Mutating a nanobody against a regulator of ribonuclease activity B domain-containing protein

The starting design is a nanobody (VHH) that sits across the strands and neighboring loops of a regulator of ribonuclease activity B domain-containing protein from Hyphomicrobiales. All structures and binding outcomes here are computational estimates, and none has been measured.

Target sequence: MLRRLFPLCMAFVSSVMPVVGSTAMSNDFEKNEEVRQILRKQGDDSRTARVVQHYAYFQTSEARDLYRDFLFARGYKVDRESHQDPYFNPWGIVFSKVQVPNDIDVETEELDINAAKFGGEYDGWESGIVRSP

Starting nanobody: QVQLVESGGGSAQPGGSLRLSCAVSGSISGILAMGWFRQAPGKQRELVARIRSLSGKKNYADSVKGRFTISRDNGWNTVYLQSNSLKPEDSAVYYCNVLDDDLSTLTVYEYWGQGTQVTVSS

Here is the predicted structure of the unmutated complex.
């Protein structure tokens, strides 16, 4: 739902040549903070638990299956699997857990590292708005 | 109704450059990715470059790495392909593609442009 209204949070990607010690080392935290700031502008301070949806993509269905096993071990629910030929990393998985966006950075780093271990990519997360009283 | 309109194609000499644009309009639910594909006569359509919406991660076909760059505007209304160091084998019709995902319906919609011709003289 929020994905339809927040293309701008997806716009901040480093596209430059490799630079040692550059913005690439901070991208996951910085991207998470951008999403949290968007939530805050909508009255959501990111401190309330809610369902958070995550996205990852893999080169083969076998790699995605290994990642799914990792996700179950971490308490995630798989919401959807997809296959969109002929895209790079065409085997997609959407998964969710009740999480607090303010406290999510360690978990998203783990999701990213493990997706890369299976030759895939972690794409990020989104959530509905939970307004603070 | 989603519409994709490519522009910026044309003729180039070997070593030249072209910048392709794809204007996206209409009602889009949730962009997963935008991409550029190409098809030369007698060949299958192939993925040239793709950018993921949430992460902004980019991927390229091996044949264009270091020469082509995919990008987009801040609003995701336009996706670009900067095509440098062009070779005769880059000659093809280039198509823009958008993957639109609606988790409420579990449907991924693929939208395609009409194509724009790129011709690199031999």
């Amino acid at each position: 739902m929020l994905r339809r209204l927040f293309p701008l949070c997806m716009a901040f990607v480093s596209s430059v040549m490799p630079v040692v010690g550059s913005t690439a080392m901070s991208n996951d935290f910085e991207k998470n903070e951008e999403v949290r700031q968007i939530l805050r502008k909508q009255g959501d301070d990111s401190r309330t638990a809610r369902v958070v949806q995550h996205y990852a993509y893999f080169q083969t269905s076998e790699a995605r299956d290994l990642y799914r096993d990792f996700l179950f071990a971490r308490g995630y629910k798989v919401d959807r699997e997809s296959h969109q030929d002929p895209y790079f990393n065409p085997w997609g998985i959407v998964f969710s857990k009740v999480q607090v966006p303010n406290d999510i950075d360690v978990e998203t780093e783990e999701l990213d590292i493990n997706a890369a271990k299976f030759g895939g990519e972690y794409d990020g997360w989104e959530s509905g708005i939970v307004r603070s009283p | 109704q989603v519409q994709l309109v490519e522009s910026g194609g044309g003729s180039a000499q070997p070593g030249g450059s072209l910048r392709l644009s794809c204007a996206v309009s209409g009602s889009i639910s949730g962009i997963l990715a935008m991409g550029w594909f190409r098809q030369a006569p007698g060949k299958q359509r192939e993925l040239v470059a793709r950018i993921r919406s949430l992460s902004g991660k980019k991927n390229y076909a091996d044949s264009v790495k270091g020469r082509f760059t995919i990008s987009r505007d801040n609003g995701w209304n336009t996706v670009y392909l900067q095509s440098n160091s062009l070779k005769p084998e880059d000659s093809a019709v280039y198509y823009c593609n958008v993957l639109d995902d609606d988790l409420s319906t579990l449907t991924v919609y693929e939208y395609w442009g009409q194509g724009t011709q790129v011709t690199v003289s031999s």

Numbering is sequential along each chain, without an antibody scheme. CDR2 faces the strands, where binder R52 forms a salt bridge with target E121, binder S55 hydrogen bonds to target D123, and binder L54 rests against target Y55. The target loop carrying Y87 and F88 lies against binder framework residues F37 and L47, while D101 in CDR3 pairs with target R3 and R80. Each mutant is made from, and compared with, the best design so far, called the template.

The double mutant R50N and S53G, in CDR2, is predicted to improve binding. R50 lies against target Y87 and forms a salt bridge with target E121. Asparagine gives up that bridge but keeps the Y87 contact, touches target F88 and hydrogen bonds to its backbone. Position 53 only grazes target D123 either way. The pose shifts, adding hydrogen bonds from the binder backbone at G35 and L54 to target Y87 and D123, respectively. Smaller residues may let CDR2 settle more snugly, though their effects cannot be separated. Both enter the template.

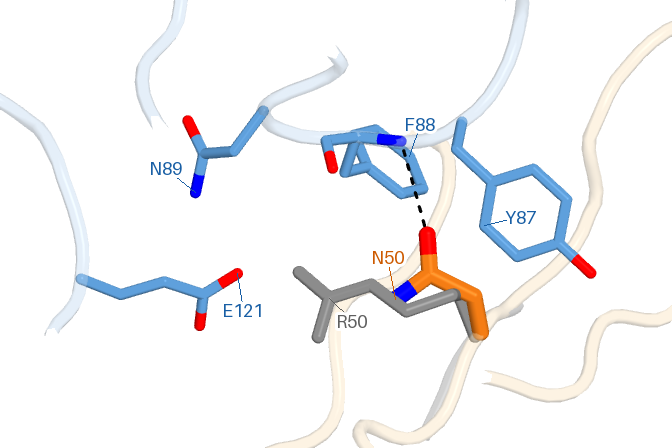
R50N beside target Y87, F88, N89 and E121, with the old side chain in gray, the new one in orange and target residues in blue. These views use one predicted model apiece and draw its polar contacts as dashes; some don't hold up in repeat predictions, and the text doesn't count them.

L106I, in CDR3, ranks about the same. Isoleucine makes fuller contact with target R80 than leucine does, while binder L54 loses its contact with target L5. The two effects may cancel, and the template keeps leucine.

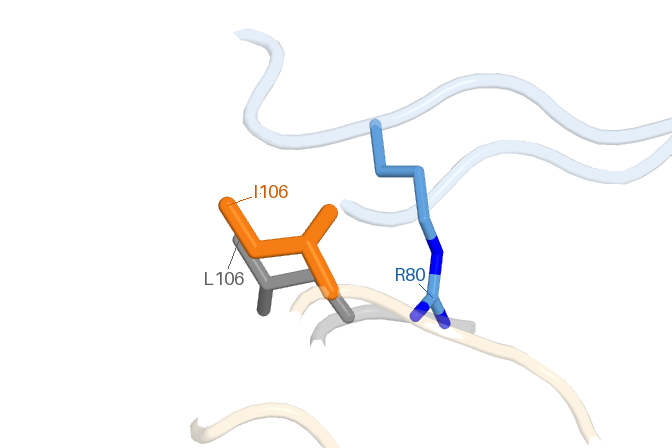
L106I next to target R80.

With N50K and R52H, the modelled interface deteriorates sharply. The mutant cannot be placed reliably on the target, so its contacts are unknown. In the template, N50 fits against target Y87 and F88, while R52 touches target Y57 and D123, hydrogen bonds to the backbone of target F88 and N89, and pairs with target E121. Histidine is shorter and mostly uncharged, so it probably cannot span that network, and lysine may crowd the loop. Neither is kept.

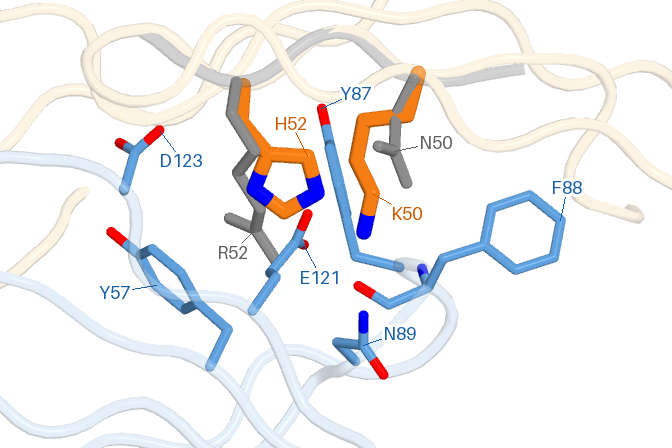
R52H and N50K laid onto the template's pose, with target Y57, Y87, F88, N89, E121 and D123.

I28F, in CDR1, is expected to leave affinity essentially unchanged. Isoleucine only brushes target M1 and R3, and phenylalanine finds no lasting partner, so the larger ring apparently has nothing to bury itself against. The pose shifts, bringing binder K57 to target E121 and the binder L106 backbone to target R80, while contact with target L5 is lost. I28 stays.

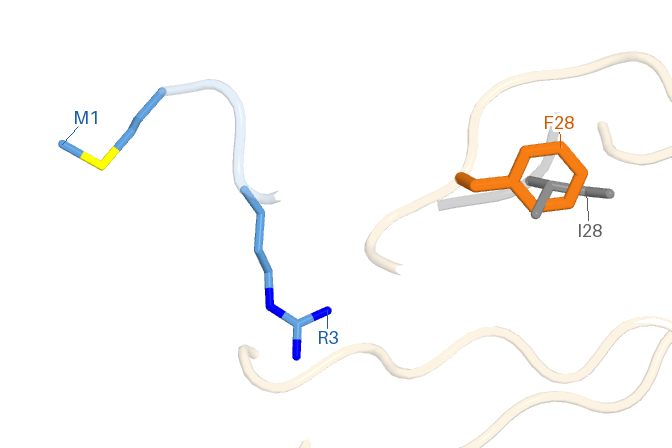
I28F near target M1 and R3.

G35H, also in CDR1, is computed to be favorable. Glycine offers target Y87 a backbone hydrogen bond, whereas histidine packs against it. As the pose adjusts, binder E110 gains a hydrogen bond to that tyrosine, and target E121 gains packing from binder R52 and a hydrogen bond from binder N59. In exchange, binder A33 and N50 leave target Y87, and binder L32 leaves target Y55. The ring plausibly fills space that glycine leaves empty. H35 is carried forward.

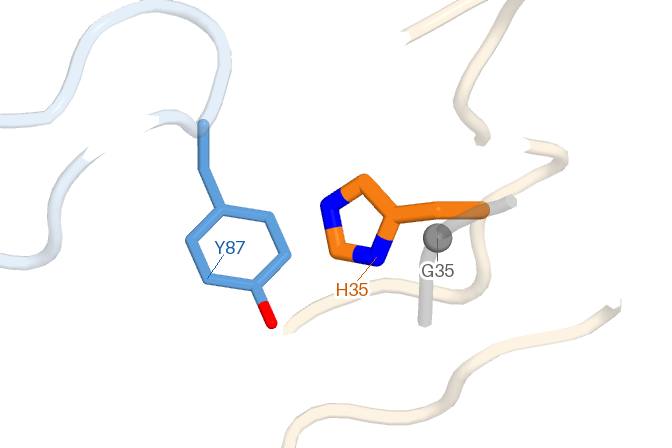
G35H beside target Y87.

D100S makes no appreciable difference to predicted binding. Neither aspartate nor serine holds a consistent contact with the target from this CDR3 position, which probably explains why removing the charge matters so little. The template is unchanged.

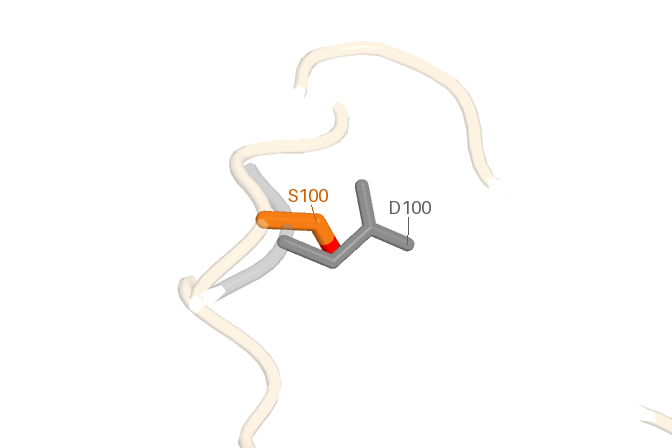
D100S, with no target residue near enough to draw.

The triple mutant L32V, L54F and E110S, with one mutation in each CDR, ranks far worse. Valine makes firmer contact with target Y57 than L32 does, and serine preserves the hydrogen bond from position 110 to target Y87. F54 still touches target Y55 and D123 but trades target G124 and W125 for E126. A rigid ring may fit that patch less well than leucine, but the contacts do not clearly account for so large a drop. All three are discarded.

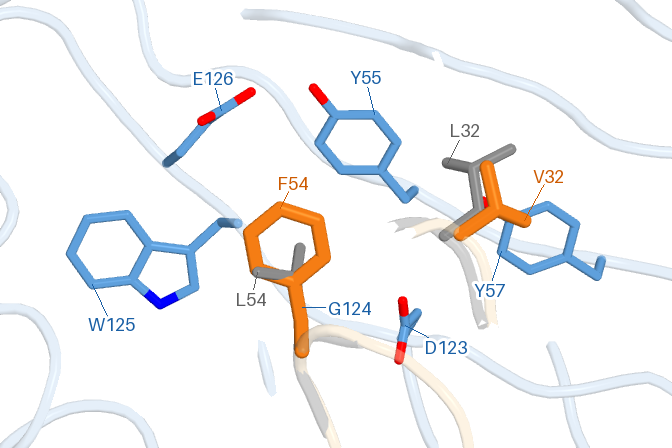
L54F and L32V with target Y55, Y57, D123, G124, W125 and E126.

L106G is computed to be roughly neutral. Leucine and glycine both make only glancing contact with target R80, suggesting that this side chain contributes little. The template stays as it is.

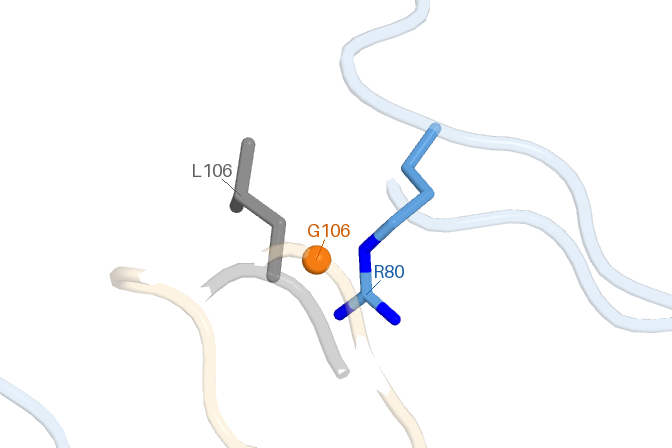
L106G near target R80, with the old binder laid onto the new pose.

Combining R52L, S55T and N59Y in CDR2 is expected to reduce affinity greatly. Leucine at 52 retains only the contact with target D123, losing the salt bridge to target E121, the packing against target Y57 and the hydrogen bond to the target F88 backbone. T55 loses a backbone-to-backbone hydrogen bond with target D123. Y59 keeps asparagine's contacts and adds packing against target E121. In the shifted pose, binder K57 pairs with that glutamate and binder L32 returns to target Y55, but these gains apparently cannot cover the losses. The mutant is dropped.

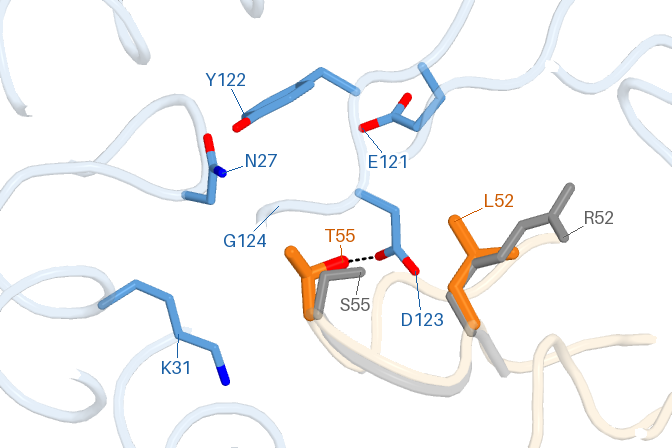
S55T and R52L with target N27, K31, E121, Y122, D123 and G124, the old binder laid onto the new pose.

With D100S, L103P and L106G together in CDR3, the modelled interface improves. L103 merely skims target Q53, Y55, R80 and E126, whereas proline sits against target R3 and makes a backbone hydrogen bond to target R80. Position 100 still has no steady partner, and 106 remains marginal. Proline restricts the backbone and may hold the loop in a useful shape. D100S and L106G are each neutral alone, but L103P is not tested alone, so the gain belongs to the combination. All three join the template.

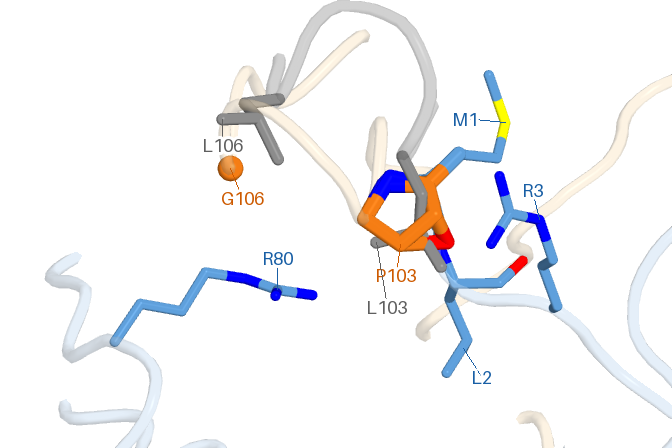
L103P and L106G with target M1, L2, R3 and R80, the old binder laid onto the new pose.

L54R ranks level with the template. Arginine forms salt bridges with target D123 and E126 but gives up leucine's contacts with target R4 and W125, and the shifted pose costs binder E110 its packing against target Y87. The new charge pairs may only repay the lost packing and the cost of shedding water. Leucine remains.

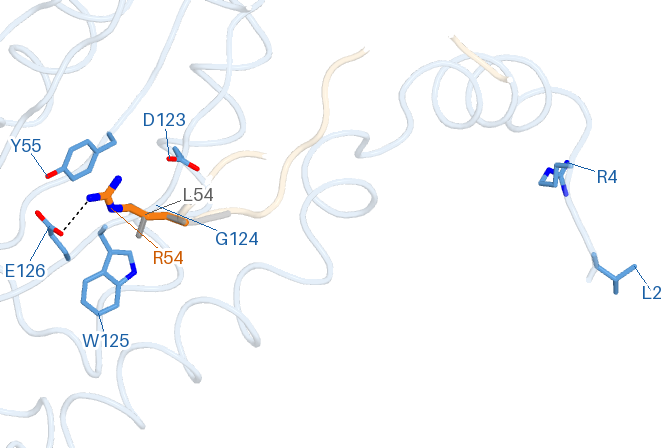
L54R among target L2, R4, Y55, D123, G124, W125 and E126.

L54S paired with D102I is predicted to impair binding severely. No dependable binding pose emerges. In the template, L54 covers target R4, Y55, D123, G124 and W125, a patch that a small polar serine would probably leave exposed. D102 has no stable target contact, but isoleucine there could alter the shape of CDR3, so the cause remains open. Both are rejected.

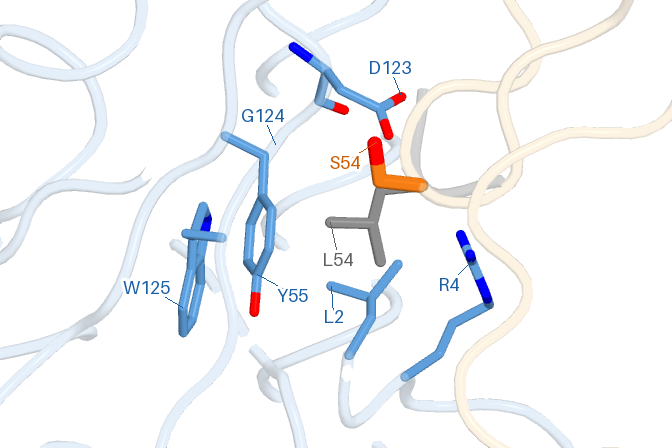
L54S laid onto the template's pose, with target L2, R4, Y55, D123, G124 and W125.

For I31L, N97D and D102E, the modelled interface holds about steady. Aspartate at 97 in CDR3 is close to asparagine in shape and preserves both the hydrogen bond and the packing with target Y87. The other mutations are peripheral: position 31 loses a faint contact with target R4, and 102 gains one with target R80. None is adopted.

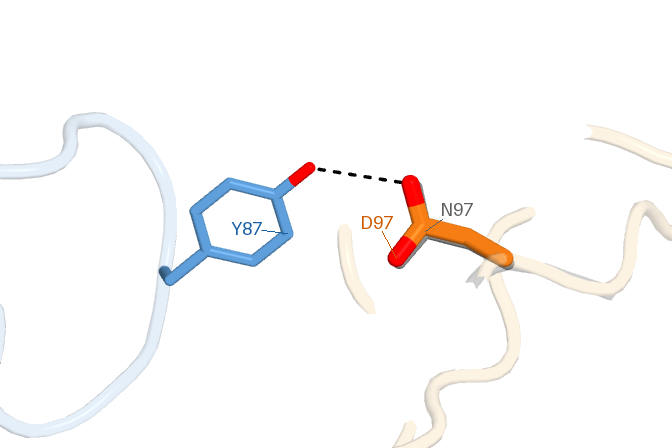
N97D beside target Y87.

S55T by itself leaves expected affinity about where it is. The pose shifts and the backbone-to-backbone hydrogen bond with target D123 disappears, but threonine, which also carries a hydroxyl, keeps the other hydrogen bonds and packing with that residue. This points toward R52L or N59Y in the earlier CDR2 triple mutant, although the template has since changed. Serine is retained.

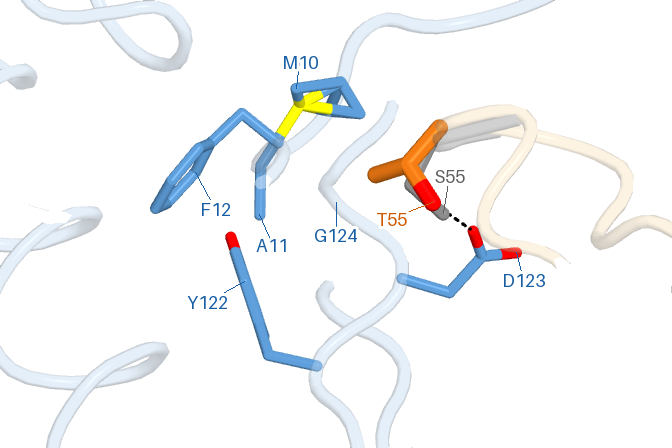
S55T with target M10, A11, F12, Y122, D123 and G124.

N97M with P103F, both in CDR3, is computed to be strongly unfavorable. Methionine still touches target Y87 but loses the hydrogen bond. Phenylalanine lies against target Q53, abandoning proline's contacts with target R3 and R80. The pose also moves, breaking the hydrogen bond from binder N59 to target E121 and the packing of binder V108 and E110 against target Q84 and Y87. Either bulkier residue could be displacing the loop, and neither is kept.

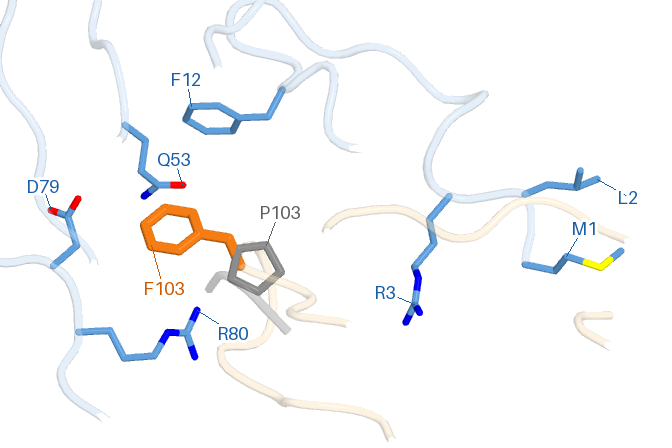
P103F with target M1, L2, R3, F12, Q53, D79 and R80.

The CDR2 mutant R52D, L54F and N59E ranks much worse. Its placement is too uncertain to read contacts from. In the template, R52 and N59 both engage target E121, so acidic replacements would probably be repelled by it and by nearby target D123. Phenylalanine also replaces the well-packed L54, again alongside other mutations, so its share is unknown. The template stands.

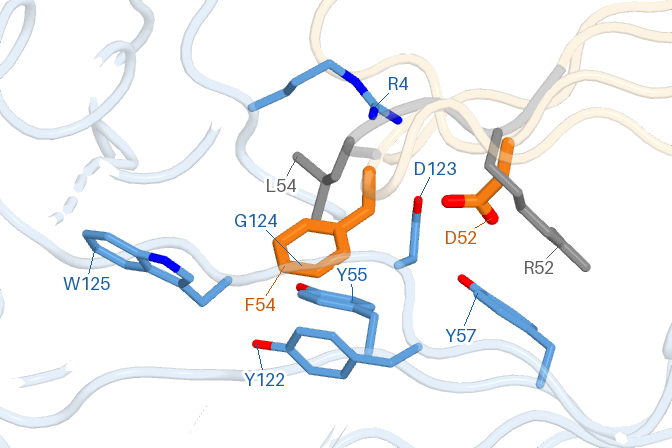
L54F and R52D laid onto the template's pose, with target R4, Y55, Y57, Y122, D123, G124 and W125.

The best design overall carries G35H, R50N, S53G, D100S, L103P and L106G. It ranks far better than the starting nanobody, and its interface is predicted with confidence.

Final nanobody: QVQLVESGGGSAQPGGSLRLSCAVSGSISGILAMHWFRQAPGKQRELVANIRGLSGKKNYADSVKGRFTISRDNGWNTVYLQSNSLKPEDSAVYYCNVLSDDPSTGTVYEYWGQGTQVTVSS

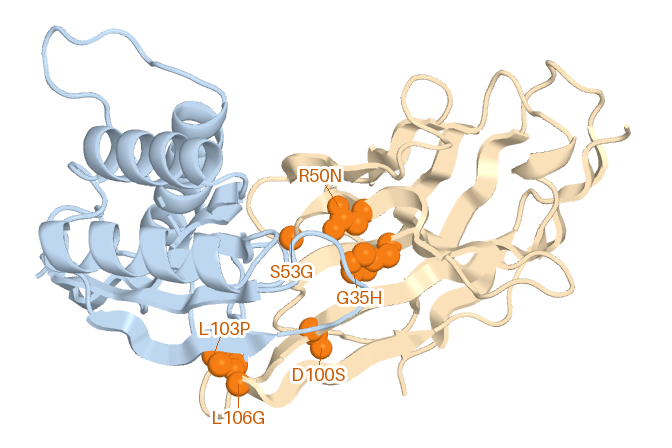
The final complex, with the target in pale blue, the binder in pale orange and side chains that differ from the start as orange spheres.

The predictions favor a binder that surrounds target Y87 and F88 with both packing and hydrogen bonds. Binder H35, F37, L47, N50 and L99 supply surface, and N97 and E110 supply polar partners. Histidine at 35 is the only gain traced to a single mutation, and a short polar residue, asparagine or aspartate, appears to suit 97.

On the target's acidic face, they favor binder arginine at 52 for target E121, supported by N59, lysine at 57 for target D112, and a small hydroxyl side chain at 55 for target D123. Binder position 54 does about equally well with leucine or arginine. Near target R3 and R80, the favored CDR3 has an acidic D101 and P103, accompanied by S100 and G106.

The predictions argue against removing R52, placing acids opposite target E121, putting serine or phenylalanine at 54, or introducing bulky hydrophobic residues at 97 and 103, though each warning rests on combined mutations. Single mutations at the binder's fringe positions 28, 100 and 106 offer little predicted benefit.